# Shaping a nanobody against a fungal DRBM domain

The target is a DRBM domain-containing protein from an unclassified Peniophora fungus, and the sequence used here may be just one domain of it. Its site combines a helical face, a neighbouring strand and both ends of the chain.

Target sequence: MSEQVPKFSDSIDYIVRLHNYLSRIKQVDKFEWVCSVSGAANNHIHTAQAKLNGEVIAIGTGSARNVAKRLAAYDALSKLEPGQLV

Starting nanobody: QVQLVESGGGSVQAGGSLRLSCAASGSISSFNAMGWYRQAPGKQRELVAAIARLGITKYADFVKGRFTISRDNAKNTVYLQMNSLKPEDTAVYYCKARLVSTTRGYREYDYWGQGTQVTVSS

Co-folded model of the target and the binder:
């Protein structure tokens, strides 16, 4: 079998998964989202930054706030959980 | 665009040690994760050890404390210190790196090295 590293999936709630991971390692209280919007009124670009202990560890962009957050959460998990995302 | 170059393989007697290195080339200074896989003839490639960008490590069960993965982020280099080697560790060892981009649509890149042979004689 090829070593299929799990790829981003539209069916997975990465925001919840990131929260559960951070809870497991006792880091939830050091985590925050920082979200912003840019672009034209009918074509907004949402940016979500995942911050841990004051440092931006992951970023996502998308057409809606939760799209941006899901991508940022996936990026964060790929940097935190080597066995899940290598 | 990105190349991974392994070094440090070779032949050793059982009980011996080897240190593998994997250096990334190109303009990318950080990966989401890097790791080592191995493949013996006739077997599937299997994870040996992985290290995430933020420092958490994972080892395959067969490692049993004998190998240590480490990373030098300034050099984009990953190491595998292999101690107490056994004949069953004989394999080609491959470095892998994973880069995820989430700021201009989702993109995911897996990079593999060409492999370095490790041979352990009893």
């Amino acid at each position: 079998m090829s070593e299929q590293v799990p790829k981003f999936s539209d069916s997975i709630d990465y925001i919840v998964r990131l929260h559960n991971y951070l809870s497991r390692i006792k880091q939830v209280d050091k985590f925050e989202w920082v979200c912003s919007v840019s672009g034209a009124a009918n074509n907004h670009i949402h940016t979500a930054q995942a911050k841990l202990n004051g440092e931006v560890i992951a970023i996502g962009t998308g057409s809606a706030r939760n799209v941006a957050k899901r991508l940022a959460a996936y990026d964060a998990l790929s940097k935190l959980e080597p066995g899940q995302l290598v | 665009q990105v190349q991974l170059v392994e070094s440090g393989g070779g032949s050793v007697q059982a009980g011996g040690s080897l240190r593998l290195s994997c250096a990334a080339s190109g303009s990318i200074s950080s990966f989401n994760a890097m790791g080592w896989y191995r493949q013996a003839p006739g077997k599937q490639r299997e994870l040996v050890a992985a290290i995430a960008r933020l420092g958490i490590t994972k080892y395959a069960d067969f490692v049993k404390g004998r190998f240590t993965i480490s990373r030098d982020n300034a050099k984009n280099t990953v190491y595998l210190q292999m101690n107490s080697l056994k004949p069953e560790d004989t394999a080609v060892y491959y470095c892998k790196a994973r880069l995820v981009s989430t700021t201009r649509g989702y993109r995911e890149y897996d990079y593999w090295g060409q492999g370095t042979q490790v041979t352990v004689s009893s």

Residues are numbered sequentially along each chain, without an antibody numbering scheme. Every structure and binding outcome here is computed, and none is measured.

Of the nanobody's three binding loops, CDR1 meets target D75, S78 and K79, CDR2 lies against target K79, L80 and P82, and CDR3 stretches from the target strand at I59 and T61 across L71 and Y74 to K7 and F8. Each step applies script-chosen substitutions to the baseline, the best design so far.

## The helical face and the loops around it

Step 1 combines A52F, L54N and E108W, and ranks lower than the starting design. Originally, binder A52 and L54 nestle against target K79 and L80, while binder E108 hydrogen-bonds to target Y74. The variant has no reliable predicted placement, so crowding by the new rings and loss of leucine's greasy surface are only possible explanations.

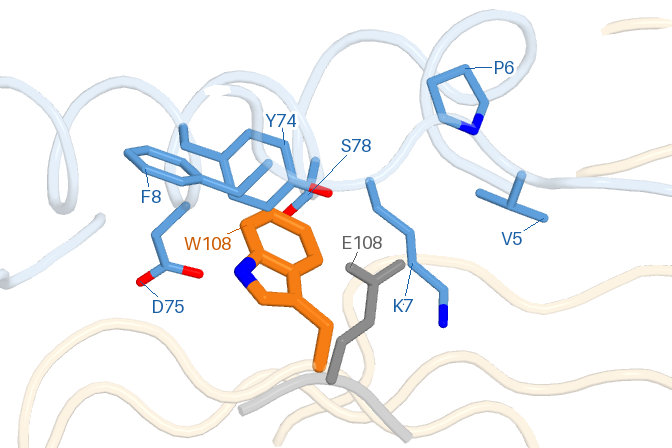
E108W laid onto the earlier design's pose near target K7, F8 and Y74, with the old side chain gray, the new one orange and target residues blue. These views use one predicted model apiece and draw its polar contacts as dashes; the text follows the consensus of the predictions, so the two can differ.

With Y106I and Y109H, step 2 comes out ahead in the prediction, and both substitutions are carried forward. Binder I106 gives up tyrosine's hydrogen bond to the target F8 backbone but still rests on F8, L71 and Y74, a patch suited to a nonpolar side chain. Binder position 109 has no lasting contact before or after. Small contacts also shift elsewhere, and neither substitution can take sole credit.

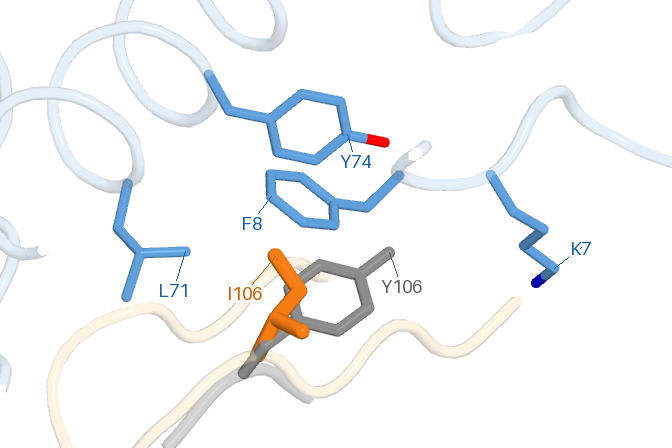
Y106I beside target K7, F8, L71 and Y74.

Step 3 tries L54W, T103V and E108D, and the result is less likely to bind, by the model. Binder W54 keeps leucine's neighbours but loses the backbone hydrogen bond with target K79, and binder V103 loses the one with target T61. The shorter D108 still bonds to target Y74 and adds a salt bridge to K7, but drops its bond to the F8 backbone. The lost bonds may outweigh the new charge pair.

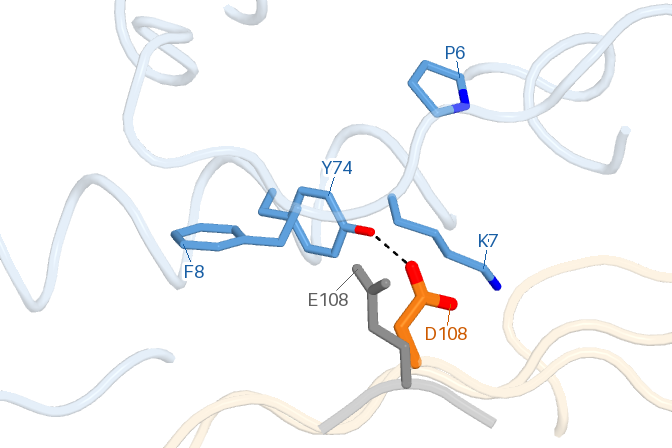
E108D among target P6, K7, F8 and Y74.

In step 4, I56G and R104P rank far lower than the baseline. Binder I56 leans on target P82, while binder R104 only grazes target T61. Glycine removes a packing side chain and proline restricts the backbone, but the variant cannot be placed with confidence, so the cause stays open.

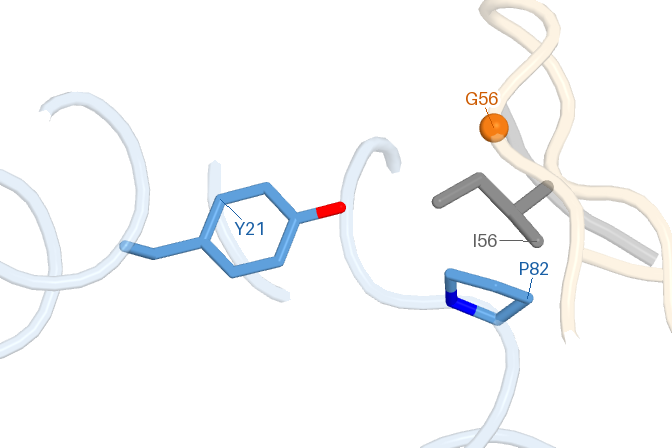
I56G near target Y21 and P82.

Step 5 brings S30G, R53F and R98H, which rank higher and form the new baseline. Binder R53 holds a positive charge close to target K79, and F53 keeps the packing without that repulsion, plausibly favouring the lysine's hydrocarbon stem. Binder H98 loses arginine's hydrogen bonds to target P6, Y74 and Q84 and makes only glancing contact, while position 30 stays off the interface. Charge relief is an appealing explanation, though it is not isolated.

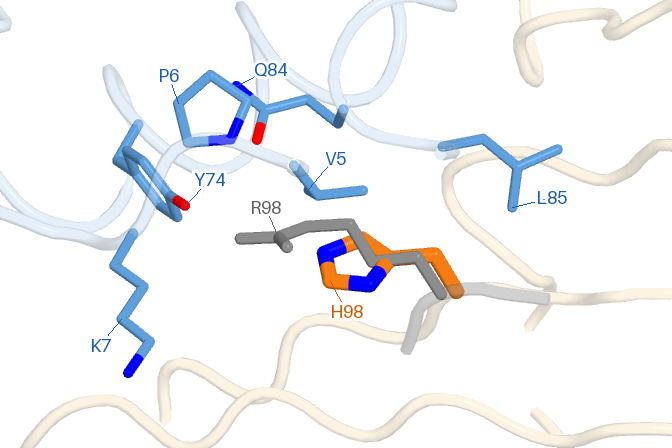
R98H with target V5, P6, Y74, Q84 and L85.

## CDR3, from the target's tail to its strand

G35M and H98L, in step 6, come out far behind in the prediction. Binder L98 settles against target L85, which histidine only brushes, and binder position 35 skims L85 as either residue. Binder A52 also loses touch with target E81. These modest changes do not explain so large a drop, although methionine may fit poorly in a space shaped around glycine.

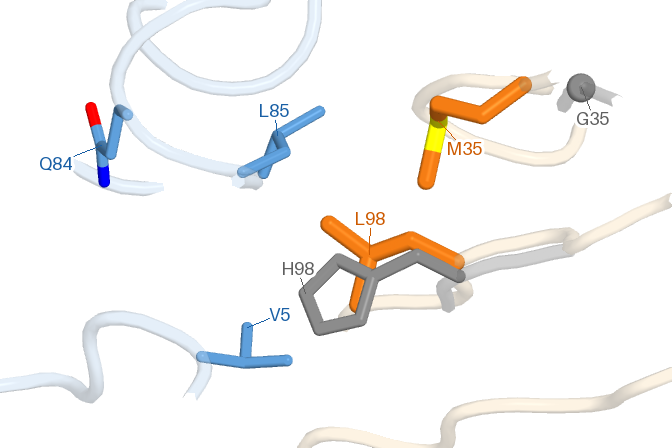
H98L and G35M near target V5, Q84 and L85.

Step 7 pairs I51V with I106Y and ranks about level, so the baseline stays. The restored tyrosine regains its hydrogen bond to the target F8 backbone and covers the same patch as isoleucine. Binder position 51 remains at the fringe of target P82. This suggests that either residue serves at 106, and cautions against crediting step 2 to isoleucine alone.

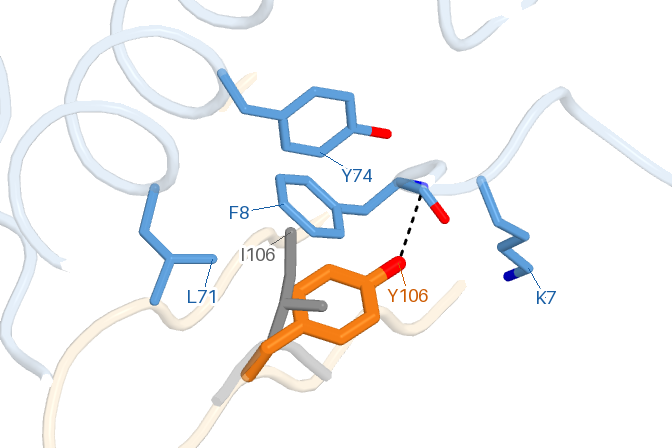
I106Y against target F8, L71 and Y74.

Step 8 introduces T102R and G105P, leaving a design far less likely to bind, by the model. Binder T102 hydrogen-bonds to the backbone of target I59 and T61 and tucks against L71 and D75, while binder G105 lightly touches T61 and L71. No dependable pose emerges for the variant. A long arginine may not fit threonine's niche, or proline may distort the loop.

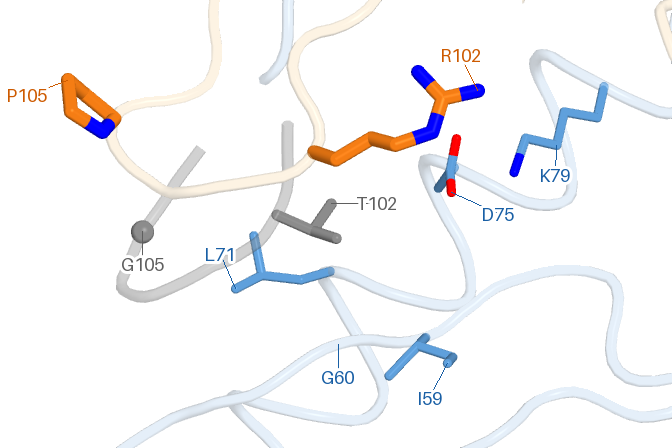
T102R and G105P with target I59, G60, L71 and D75.

S101I is the only substitution in step 9, and it comes out ahead in the prediction and joins the baseline. Neither serine nor isoleucine holds a steady contact with the target, so contacts do not explain the gain. One possibility is that the branched side chain steadies CDR3 next to binder T102.

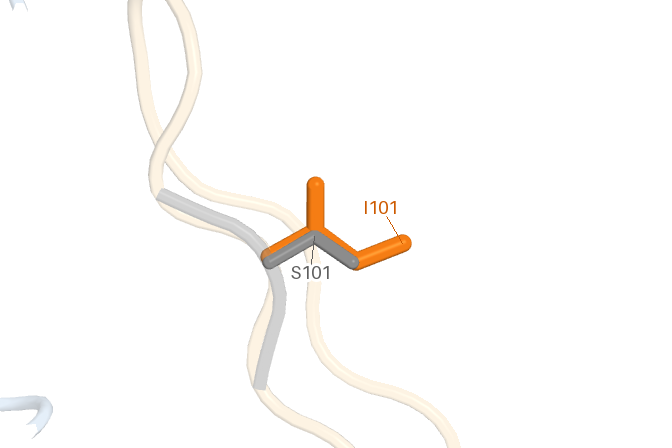
S101I, with no target residue close enough to be drawn.

## Around the target's charged residues

Step 10 makes I51W, L54W and E108F, and ranks far lower. In the baseline, binder I51 is marginal to the interface, L54 fits against target I57, K79 and L80, and E108 hydrogen-bonds to target Y74 and the backbone of K7 and F8. Phenylalanine's side chain cannot make those bonds, and the tryptophans may crowd CDR2. Without a trustworthy pose, both explanations remain inferences.

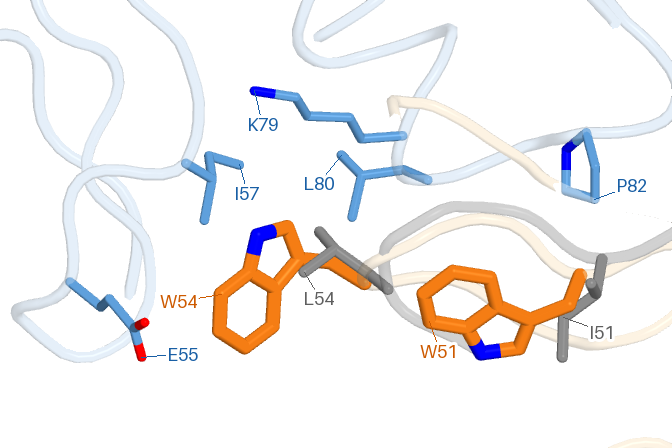
L54W and I51W near target I57, K79, L80 and P82.

The prediction puts step 11, N32D with D110E, far behind the baseline. Neutral binder N32 hydrogen-bonds to target D75 and S78. Aspartate keeps the S78 bond and gains a salt bridge to target K79, but now faces D75 with a like charge. Meanwhile, binder E110 trades the salt bridge with target K7 for contact with V5. Either change could be costly.

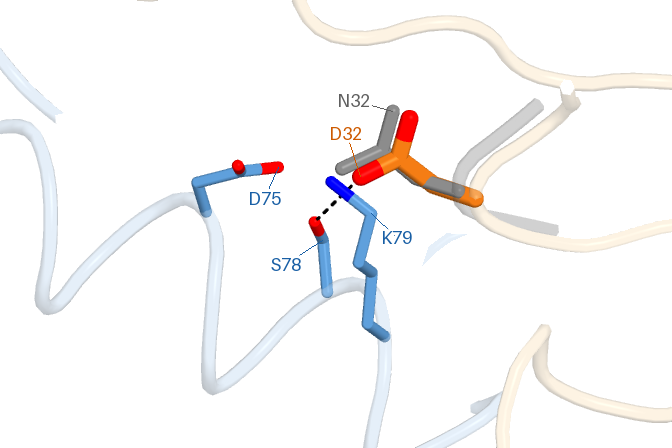
N32D beside target D75, S78 and K79.

Step 12 tests N32R with Y111E, and ranks lower. Binder R32 mirrors the aspartate, forming a salt bridge with target D75 while placing positive charge near K79. Binder position 111 has no stable target contact either way. With opposite target charges so close together, a neutral residue probably suits position 32 best, though neither test changes it alone.

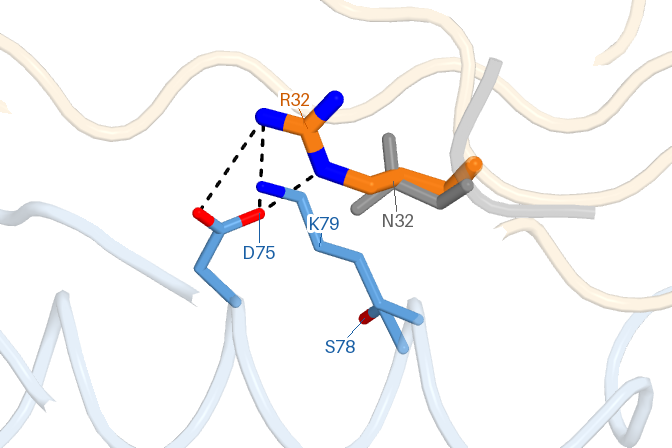
N32R beside target D75, S78 and K79.

## The strand and the rim of the site

R104S and G105Y make the step 13 design less likely to bind, by the model. Binder S104 keeps a hydrogen bond to target T61 and adds a backbone pairing with it, while binder Y105 merely brushes target L71. The contacts offer no clear reason for the loss, although the loop may need glycine's flexibility at 105.

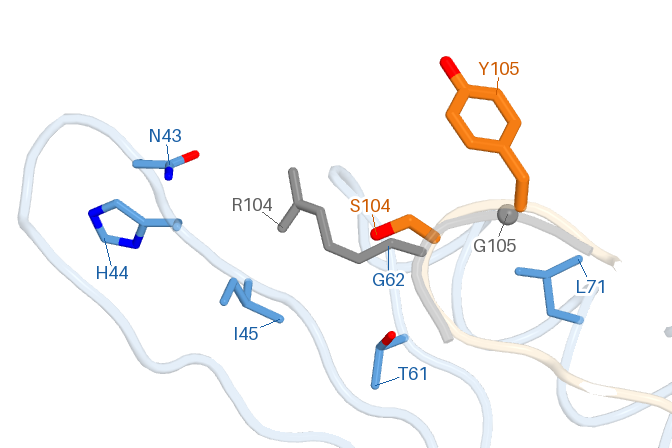
R104S and G105Y near target T61, G62 and L71.

Step 14, K58I with D110K, ranks far lower. Binder I58 makes firmer contact with target P82 than lysine does. At binder position 110, however, reversing the charge removes the salt bridge to target K7 and leaves only faint contacts with the target's N-terminal stretch. Together with step 11, this suggests that the bridge matters.

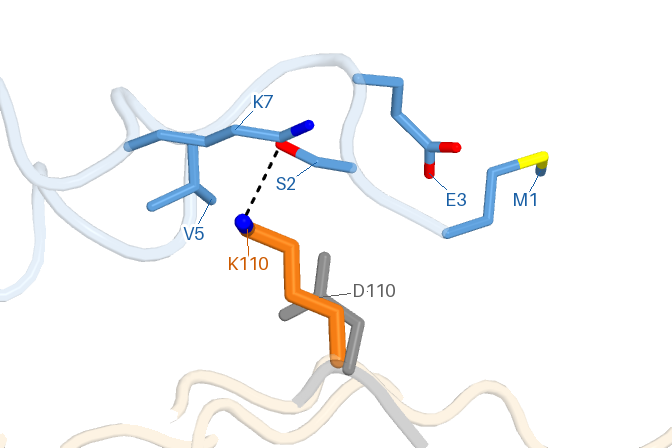
D110K with target M1, S2, V5 and K7.

In step 15, I56F and Y111E come out behind in the prediction. Binder F56 reaches target L80 as well as P82, and binder K58 also closes on P82, so extra packing is evidently no guarantee of improvement. Binder E111 again has no steady partner. Because Y111E appears in step 12 too, it could contribute to both losses.

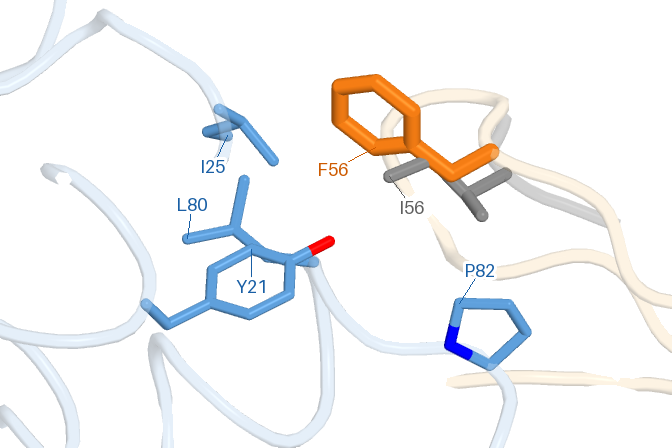
I56F near target Y21, I25, L80 and P82.

Step 16 applies I56G and R104P to the current baseline, and the pair ranks higher and is kept. Binder G56 retains only slight contact with target L80 and P82, and P104 loses the backbone hydrogen bond to target T61. Their neighbours gain, however: binder A52 meets target K79, and binder T103 lies along I59 and G60, hinting that the loops seat better.

The same pair ranks far lower in step 4. The baseline has since acquired S30G, R53F, R98H and S101I, so the pair's effect appears to depend on that background.

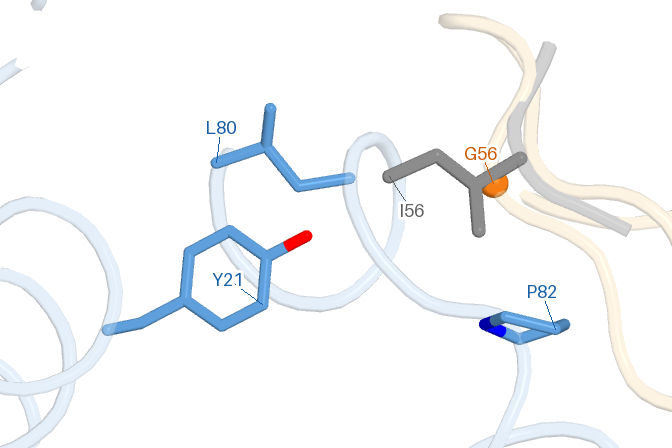
I56G near target Y21, L80 and P82.

Step 17 combines G35D, T57S and T102N, and is far less likely to bind, by the model. Binder N102 hydrogen-bonds to the backbone of target I59 and L71, but loses threonine's backbone pairing with T61 and its packing against L71. Binder D35 has no steady contact, binder A33 and K96 lose interactions with target L85, and S57 changes little. Both a looser hold on the strand and a poorly accommodated charge at 35 are plausible causes.

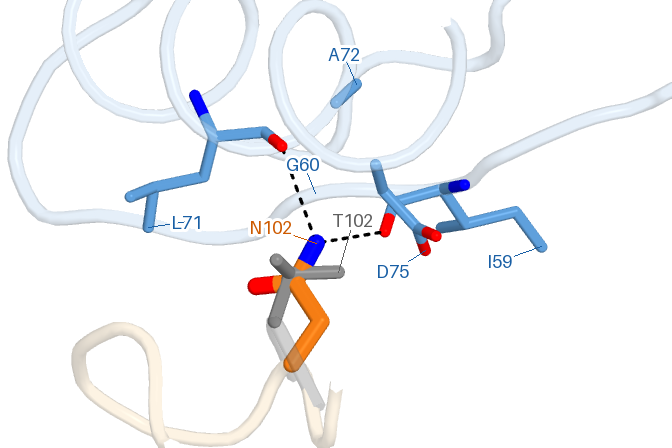
T102N among target I59, G60, L71 and D75.

## What this target wants from a binder

The best design overall is the one from step 16, carrying S30G, R53F, I56G, R98H, S101I, R104P, Y106I and Y109H. It ranks far higher than the start, and its interface is predicted with confidence.

Final nanobody: QVQLVESGGGSVQAGGSLRLSCAASGSISGFNAMGWYRQAPGKQRELVAAIAFLGGTKYADFVKGRFTISRDNAKNTVYLQMNSLKPEDTAVYYCKAHLVITTPGIREHDYWGQGTQVTVSS

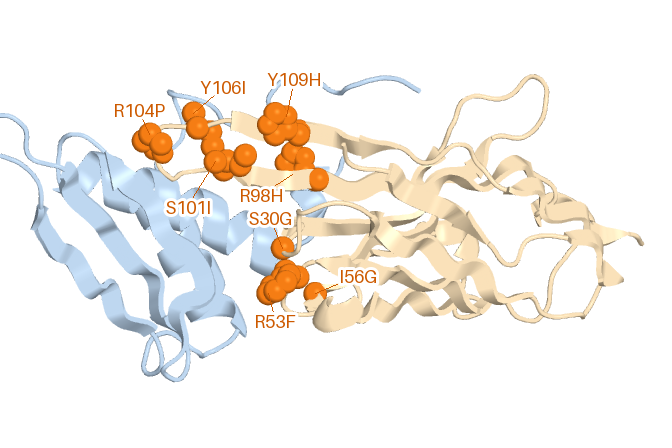
The whole final complex, with the target pale blue, the binder pale orange and side chains that differ from the start as orange spheres.

The predictions favour nonpolar packing framed by well-placed polar groups, although most substitutions come in combinations, so individual preferences are inferred. In CDR3, they favour a compact threonine at 102 against the target strand, with T103 alongside, and isoleucine or tyrosine at 106 over target F8, L71 and Y74. Glutamate at 108 reaches target Y74 and the F8 backbone, and aspartate at 110 pairs with target K7. Isoleucine at 101 is the one gain isolated to a single substitution, despite lacking a target partner.

In the other loops, the predictions favour neutral, hydrogen-bonding N32 between target D75 and K79, with small A52, uncharged F53 and aliphatic L54 around target K79 and L80. Designs fall behind when they put a charge at binder position 32, replace G35 or G105, or disturb L54, T102, E108 or D110. An added salt bridge or extra packing is not enough by itself, and at rim positions 56 and 104 the favoured residues appear to depend on the rest of the nanobody.